Scientist: The target is sigma 54 modulation factor: MQIEITGNVEITEGMVSFISHKMSKLERLHPSANYARVSVKVENDHQEVMAFIFDTSGKEVIAKAKGSDAYEATDRMVDVAARQLAKCGGKKGKGKGKVKIDFGE

The starting nanobody is: QVQLVESGGGLVQPGGSLRLSCAASGFTFSNYDMNWYRQVPGQGLEWVTSITTKGNTFYADSVKGRFTVSRDNPKSTVSLQMNSLKPEDTGVYYCMALDAINFEDYHWGQGTQVTVSS

Predicted structure:
């Protein structure tokens, strides 16, 4: 899986390694996940990590989680993404903040 | 007001080429990743390609080596060169602008039809 990471703070080499490792586990479970954008946002006492996962099977997943640091937030975000990808594998993809052509929702 | 307007679609024979363009206005273009999607009749929306704010490009396996995405930040445009077109490339092509940091901030175009048929 190809990954690009951005944020409102400097993305350290340690953060890149951790995020890449967690996303590689997700890719092993869902090998059609081709590309992911990951965003790290620091807010006062907590951090938010988002992923936009581009899937070659025509699914897309947006996952978001908060944590006391970027590592906790990433772990939680990957769990959200895994559940969303599992739903898409069994039925029509529906996720939080989903990107669909259905302009009503 | 944010606008994305796709153009360049049409009818082409298999093996032919088309160049799509997407003109953007109403937002800071250089802060957004630009994406191409397609909708095949009777199927869901399929990601095709992306070009990031840093100019890095990514492609779905089905289009690698045939499609090339590029962006022109001064002109606020993204382009998709489509070569060696196949009937399975037929669909409505949409550009999508995604804020490089806040992935809930995104915008869709209205689409342009590409038909590959003999």
């Amino acid at each position: 899986m190809q990954i690009e990471i951005t944020g409102n703070v400097e993305i350290t080499e340690g953060m890149v390694s951790f995020i890449s490792h967690k996303m590689s586990k997700l890719e092993r479970l869902h090998p059609s996940a081709n590309y992911a954008r990951v965003s790290v946002k620091v807010e006062n006492d907590h951090q938010e990590v988002m992923a936009f996962i581009f899937d070659t099977s025509g699914k897309e997943v947006i996952a978001k989680a908060k944590g006391s640091d970027a590592y906790e937030a990433t772990d939680r975000m990957v769990d959200v993404a895994a559940r969303q990808l599992a739903k898409c594998g069994g039925k029509k993809g529906k996720g939080k903040g989903k990107v669909k052509i259905d302009f009503g929702e | 007001q944010v606008q994305l307007v796709e153009s360049g679609g049409g009818l082409v024979q298999p093996g032919g080429s088309l160049r799509l363009s997407c003109a953007a206005s109403g937002f800071t273009f250089s802060n957004y990743d630009m994406n191409w999607y397609r909708q095949v009749p009777g199927q869901g929306l399929e990601w095709v390609t992306s070009i990031t704010t840093k100019g890095n490009t990514f492609y779905a396996d089905s289009v690698k080596g045939r499609f090339t995405v590029s962006r022109d930040n001064p002109k606020s445009t993204v382009s998709l060169q489509m070569n060696s077109l196949k009937p399975e490339d037929t669909g409505v092509y949409y550009c999508m602008a995604l804020d490089a940091i806040n992935f809930e901030d995104y915008h869709w175009g209205q689409g342009t039809q590409v038909t590959v048929s003999s």

Where do they meet?

Colleague: Mainly on the target's strands, around Y35, R37, M50, F52 and F54. Numbering is sequential along each chain. Nothing here is measured; all structures and effects on binding are computed. Each step modifies the best design so far, the parent.

Scientist: How does L to I at position 98, in CDR3, affect the bound state?

Colleague: It is predicted to be destabilised. Leucine rests against target F52, whereas isoleucine yields no reliable pose. Branching nearer the backbone may spoil that fit.

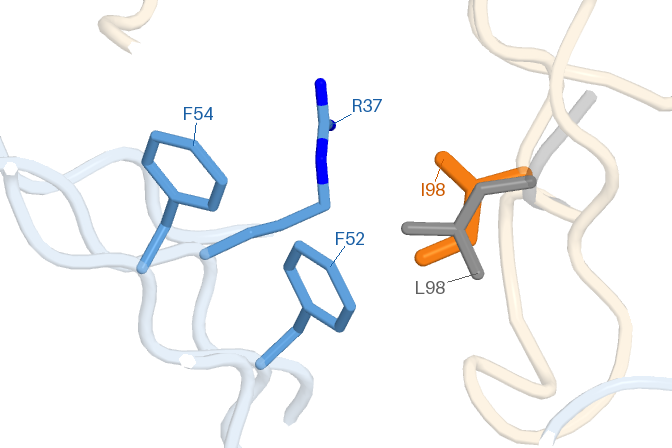
L to I at position 98, with the old side chain gray, the new orange, and target R37, F52 and F54 blue. The close-ups each come from a single predicted structure, whose polar contacts are dashed; the text follows the consensus of the predictions, so the two can differ.

Scientist: Does D to N at position 33, in CDR1, sacrifice binding strength?

Colleague: Yes, predicted strength falls sharply. Aspartate forms a salt bridge with target R37. Asparagine is similar in size but neutral, and the pose becomes uncertain, suggesting that the charge matters.

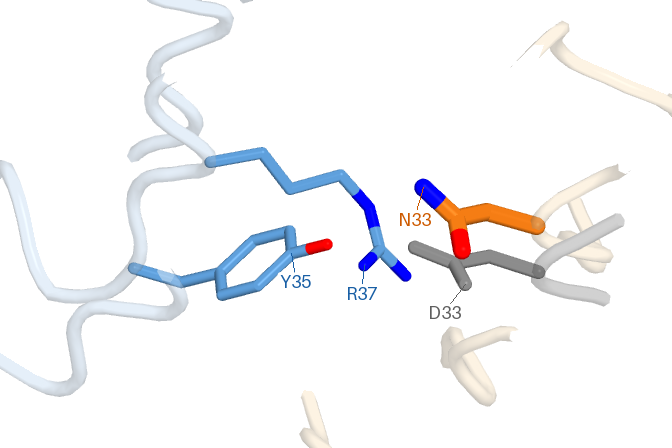
D to N at position 33, beside target Y35 and R37.

Scientist: I only have budget for improvements. Does K to H at position 54, in CDR2, qualify?

Colleague: It doesn't; predicted binding goes down. Lysine grazes target E4, while histidine makes no lasting contact, and binder D33 loses its packing against target R37. Weaker attraction to the glutamate may contribute.

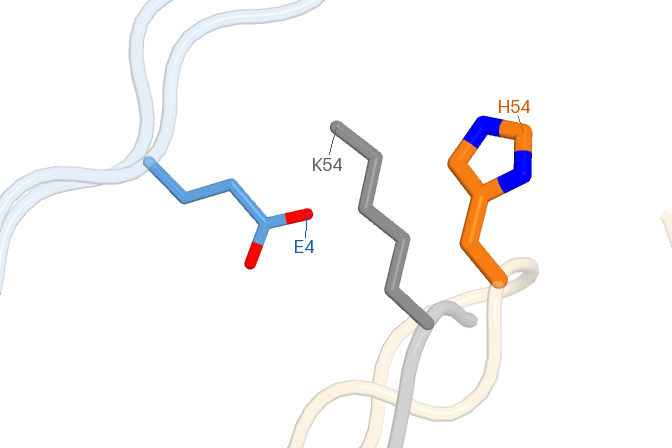
K to H at position 54, near target E4.

Scientist: What happens with F to G at position 58 in CDR2, plus L to Y at 98 and F to Y at 103 in CDR3?

Colleague: The modelled complex is greatly destabilised, with no dependable pose. The parent's F58 lies against target Q2 and Y35, L98 against F52, and F103 across R37 to S39 and M50 to F52. Removing a ring or burying hydroxyls could each hurt.

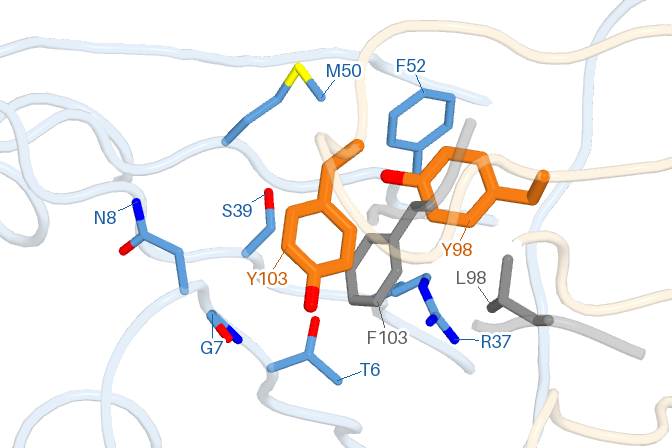
F to Y at position 103 and L to Y at 98, with target R37, M50 and F52.

Scientist: Does I to G at position 101, in CDR3, sacrifice strength?

Colleague: No, predicted strength improves, and this becomes the parent. Isoleucine touches target K41 and makes a backbone hydrogen bond to S39; glycine makes one to K41 instead. Binder L45 and Y59 gain backbone hydrogen bonds to target G58 and Q2, so a more flexible loop may let the nanobody settle differently.

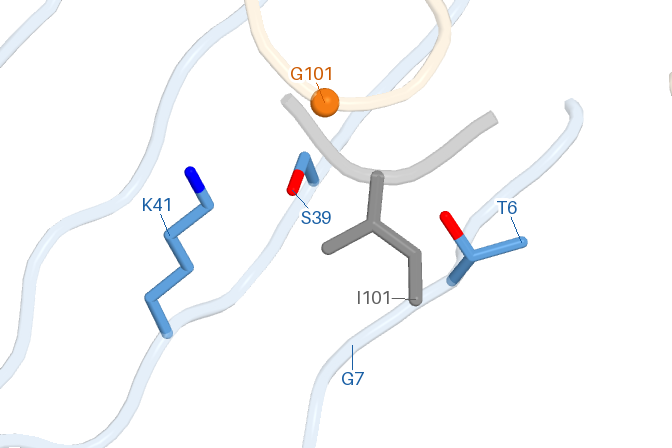
I to G at position 101, near target S39 and K41.

Scientist: Does D to Y at position 33 earn a place in my budget?

Colleague: No, expected binding drops steeply, and the pose is unresolved. A bulky, neutral ring cannot replace the salt bridge to target R37.

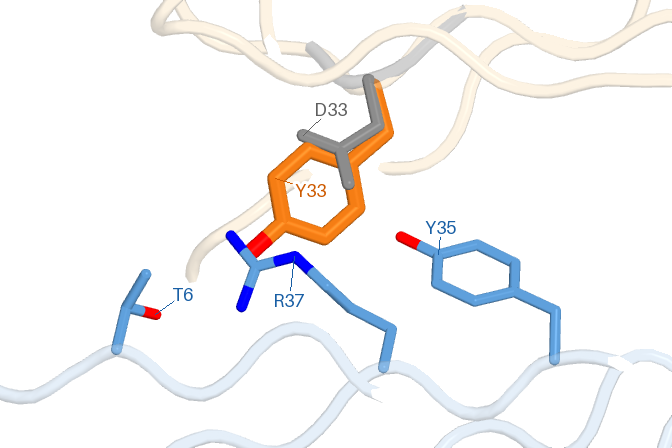
D to Y at position 33, overlaid on the parent's pose near target Y35 and R37.

Scientist: How would you characterise D to E at position 33?

Colleague: As strongly destabilising in the prediction, with no trustworthy pose. Glutamate keeps the charge but adds a carbon, so pairing with target R37 probably depends on reach too.

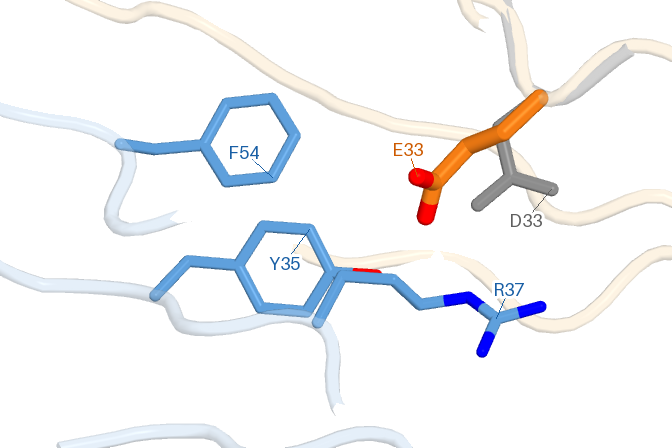
D to E at position 33, overlaid on the parent's pose near target Y35 and R37.

Scientist: Is strength sacrificed by combining D to A at position 33, F to G at 58 and Y to N at 59?

Colleague: Yes, the predicted loss is large, and placement is uncertain. The acid facing target R37 disappears, as does the ring against Q2, E4 and Y35. Binder Y59, in CDR2, also changes where the parent has a backbone hydrogen bond to target Q2. Their effects can't be separated.

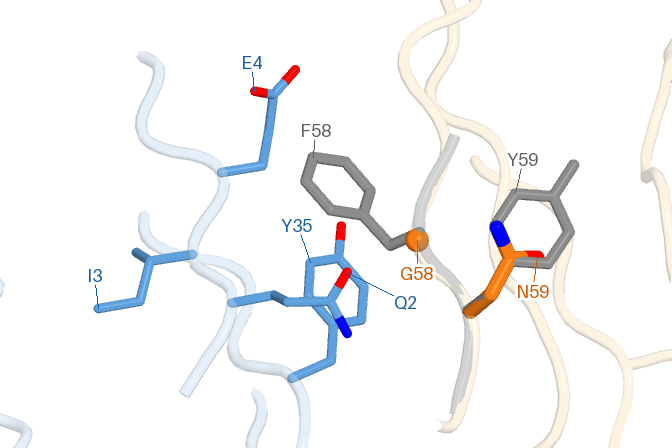
F to G at position 58 and Y to N at 59, overlaid on the parent's pose near target Q2 and Y35.

Scientist: Does N to G at position 35, with F to I at 58 and L to D at 98, qualify?

Colleague: It doesn't; computed binding is far weaker, without a convincing pose. The parent's N35, in CDR1, meets target F54, while F58 covers Y35 and L98 meets F52. Lost packing or a charge against an aromatic ring could be responsible.

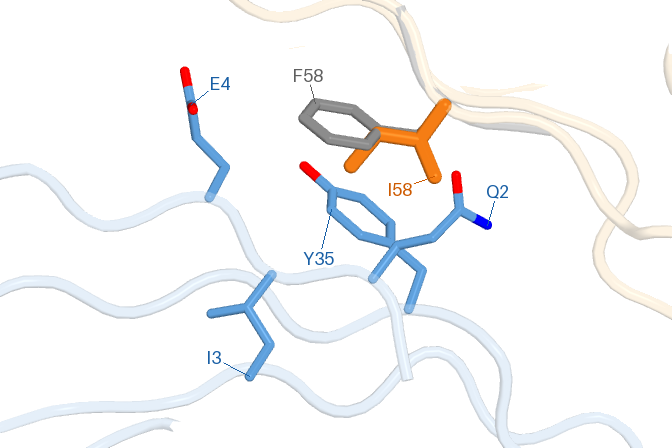
F to I at position 58, overlaid on the parent's pose near target Q2, E4 and Y35.

Scientist: How does the bound state respond to S to R at position 50, G to S at 101 and N to W at 102?

Colleague: It is predicted to be much less stable, with no clear pose. In the parent, CDR2's S50 sits against target Y35, G101 hydrogen-bonds to K41, and N102 brushes M50. All three replacements are larger, so crowding is plausible.

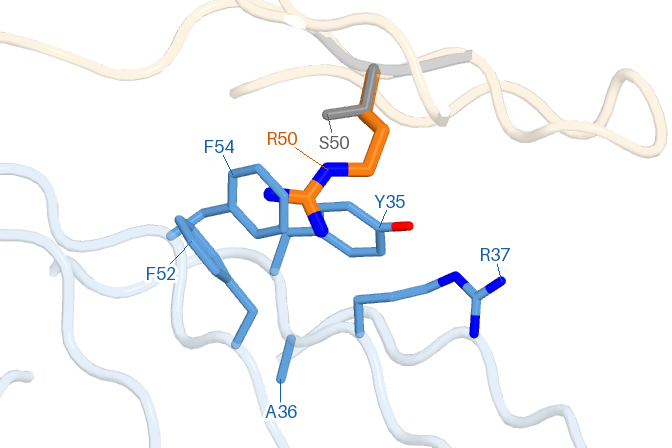
S to R at position 50, overlaid on the parent's pose near target Y35, R37 and F54.

Scientist: Does F to L at position 103 cost strength?

Colleague: No, modelled strength improves, making this the parent. Leucine covers the same target stretches, R37 to S39 and M50 to F52, perhaps fitting more comfortably than a rigid ring. The framework also gains packing against the target's own I101 and F103, while binder L45 and Y59 lose their backbone hydrogen bonds.

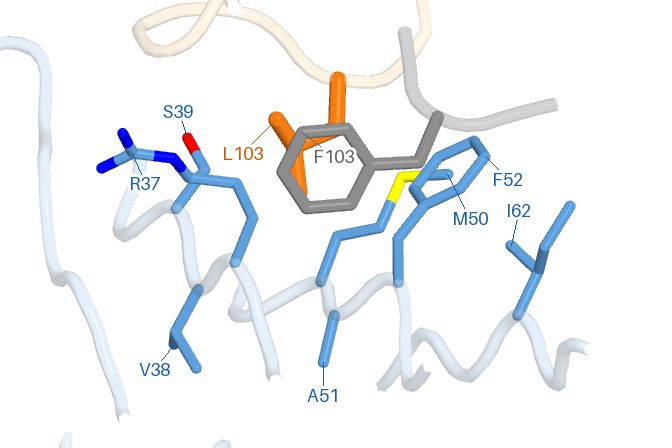
F to L at position 103, with target R37, S39, M50 and F52.

Scientist: Is F to Y at position 58 worth my budget?

Colleague: No, predicted binding falls a long way, and no firm pose emerges. Phenylalanine nestles against target Q2 and Y35, where an added hydroxyl may be hard to accommodate.

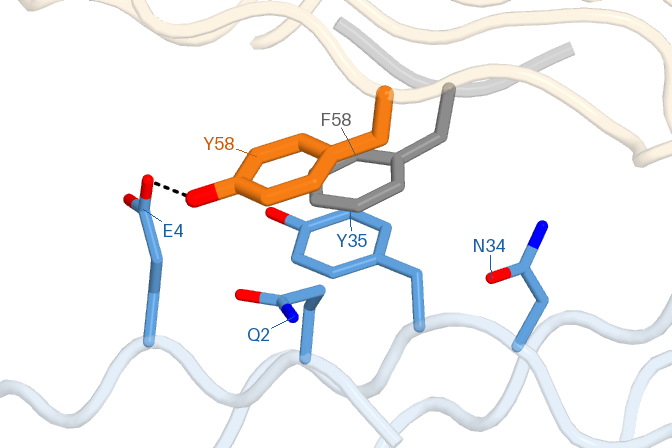
F to Y at position 58, beside target Q2 and Y35.

Scientist: What does Y to R at position 106, in CDR3, do to the bound state?

Colleague: Its predicted stability is about the same, so the parent stays. Both residues lean on target F52, arginine's long side chain presumably standing in for the ring, though some packing is lost elsewhere.

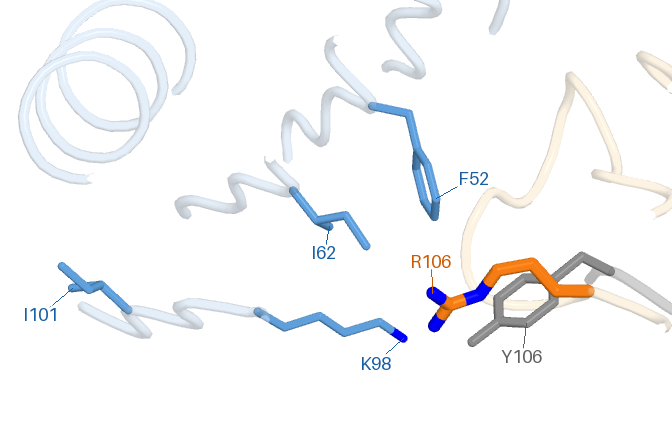
Y to R at position 106, near target F52 and I62.

Scientist: Does D to W at position 33 sacrifice strength?

Colleague: Yes, severely in the prediction, leaving no credible pose. In this parent, aspartate hydrogen-bonds to target Y35 as well as pairing with R37. Tryptophan lacks the charge and is probably too large.

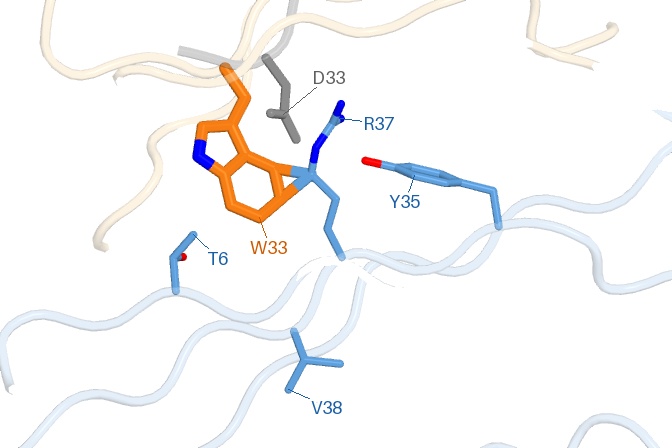
D to W at position 33, beside target Y35 and R37.

Scientist: Does E to D at position 104, in CDR3, qualify?

Colleague: It doesn't; computed binding is essentially flat, and the parent stays. Aspartate keeps the salt bridge to target K64 and adds one to K41, which binder N102 now hydrogen-bonds. Lost packing against target M50 may offset those gains, and either acid sits near the target's like-charged E48.

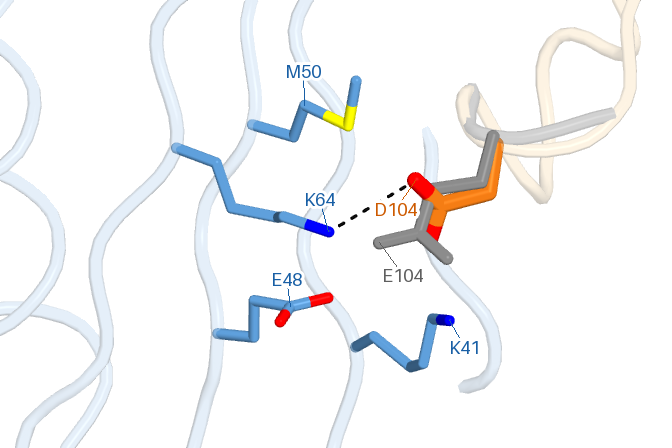
E to D at position 104, among target K41, E48, M50 and K64.

Scientist: What is the impact of A to E at position 100, in CDR3?

Colleague: The modelled bound state is destabilised. The backbone hydrogen bond to target T6 survives, and packing against R37 becomes a salt bridge. Target E4 gains a salt bridge with binder K54 but loses its hydrogen bond with T52. These contacts don't readily explain the decline.

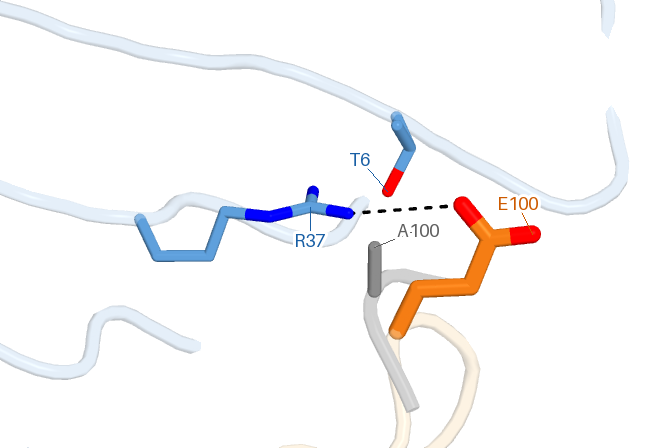
A to E at position 100, near target T6 and R37.

Scientist: Does L to F at position 98 give up strength?

Colleague: Yes, a great deal is predicted to go, along with any reliable pose. The space leucine occupies beside target F52 seems to demand a particular shape as well as hydrophobicity.

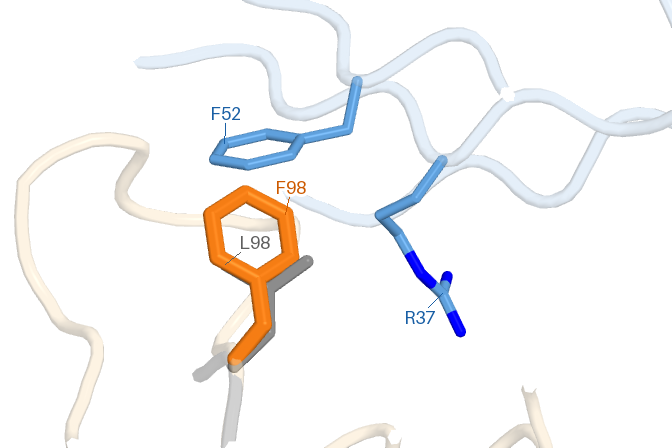
L to F at position 98, overlaid on the parent's pose near target R37 and F52.

Scientist: Would F to Y at position 58, A to W at 100 and G to L at 101 qualify together?

Colleague: No, expected binding is far lower and the pose uncertain. The parent's F58 contacts target Q2 and Y35, A100 meets T6 and R37, and G101 skims T6 and S39. Added bulk may crowd CDR3, but the substitution at 58 is already very damaging alone.

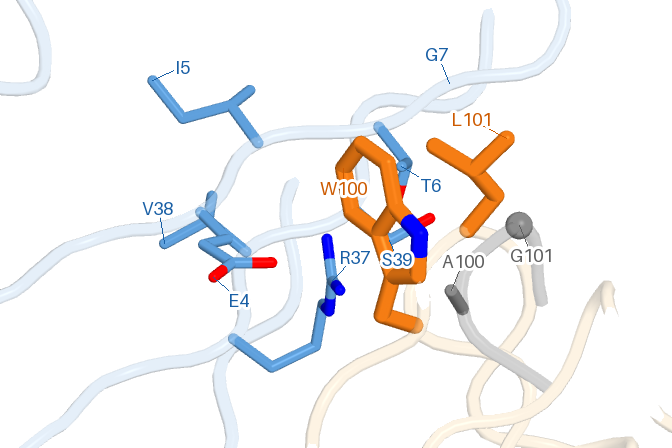
A to W at position 100 and G to L at 101, overlaid on the parent's pose near target T6, R37 and S39.

Scientist: How would you characterise G to I at position 101, E to D at 104 and Y to R at 106 together?

Colleague: The bound state is predicted to be stabilised, and this becomes the parent. The restored isoleucine lies against target G7 and N8, with a backbone hydrogen bond to S39. Binder D104 keeps contact with target M50 and K64, and R106 with F52. Binder N102 gains a hydrogen bond to target K41, while L103 loses contact with V38 and F52.

The substitutions at 104 and 106 each change little alone, and glycine beats isoleucine in the starting background. The benefit therefore seems to depend on context, and no single substitution gets the credit.

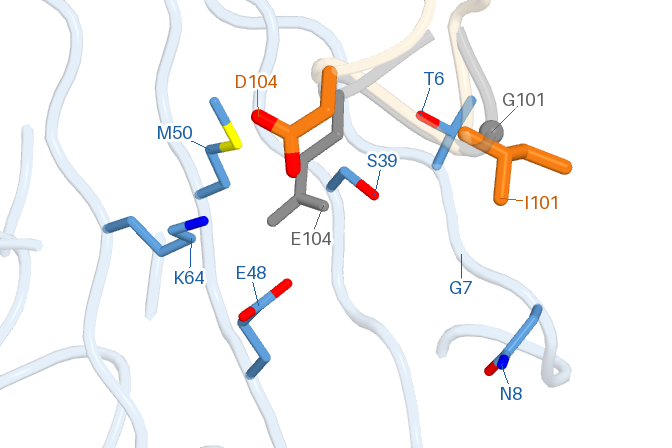
E to D at position 104 and G to I at 101, with target G7, N8, S39, M50 and K64.

Scientist: Which design is best overall?

Colleague: That one, predicted to bind far better than the start. Its net substitutions are F to L at position 103, E to D at 104 and Y to R at 106: QVQLVESGGGLVQPGGSLRLSCAASGFTFSNYDMNWYRQVPGQGLEWVTSITTKGNTFYADSVKGRFTVSRDNPKSTVSLQMNSLKPEDTGVYYCMALDAINLDDRHWGQGTQVTVSS

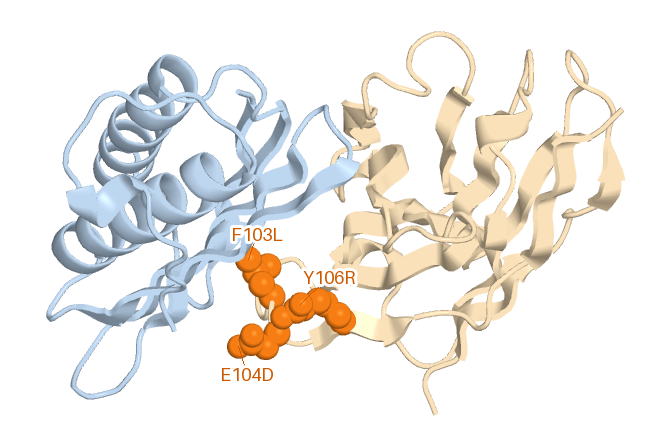
The final complex, target pale blue and binder pale orange, with side chains that differ from the start as orange spheres.

Scientist: What does this target want from a binder?

Colleague: The predictions favor a short acid, aspartate, at binder position 33 against target R37, phenylalanine at 58 against Q2 and Y35, and leucine at 98 against F52. Even conservative replacements fare worse at all three.

Elsewhere in CDR3, they favor alanine at 100 and leucine at 103, over target R37, S39 and M50. Either acid at 104 can pair with target K64, and tyrosine or arginine at 106 can cover F52. The choice of glycine or isoleucine at 101 appears to depend on its neighbours. They argue against histidine at 54, a second acid facing target R37 from position 100, and aromatic bulk at 33 or 98.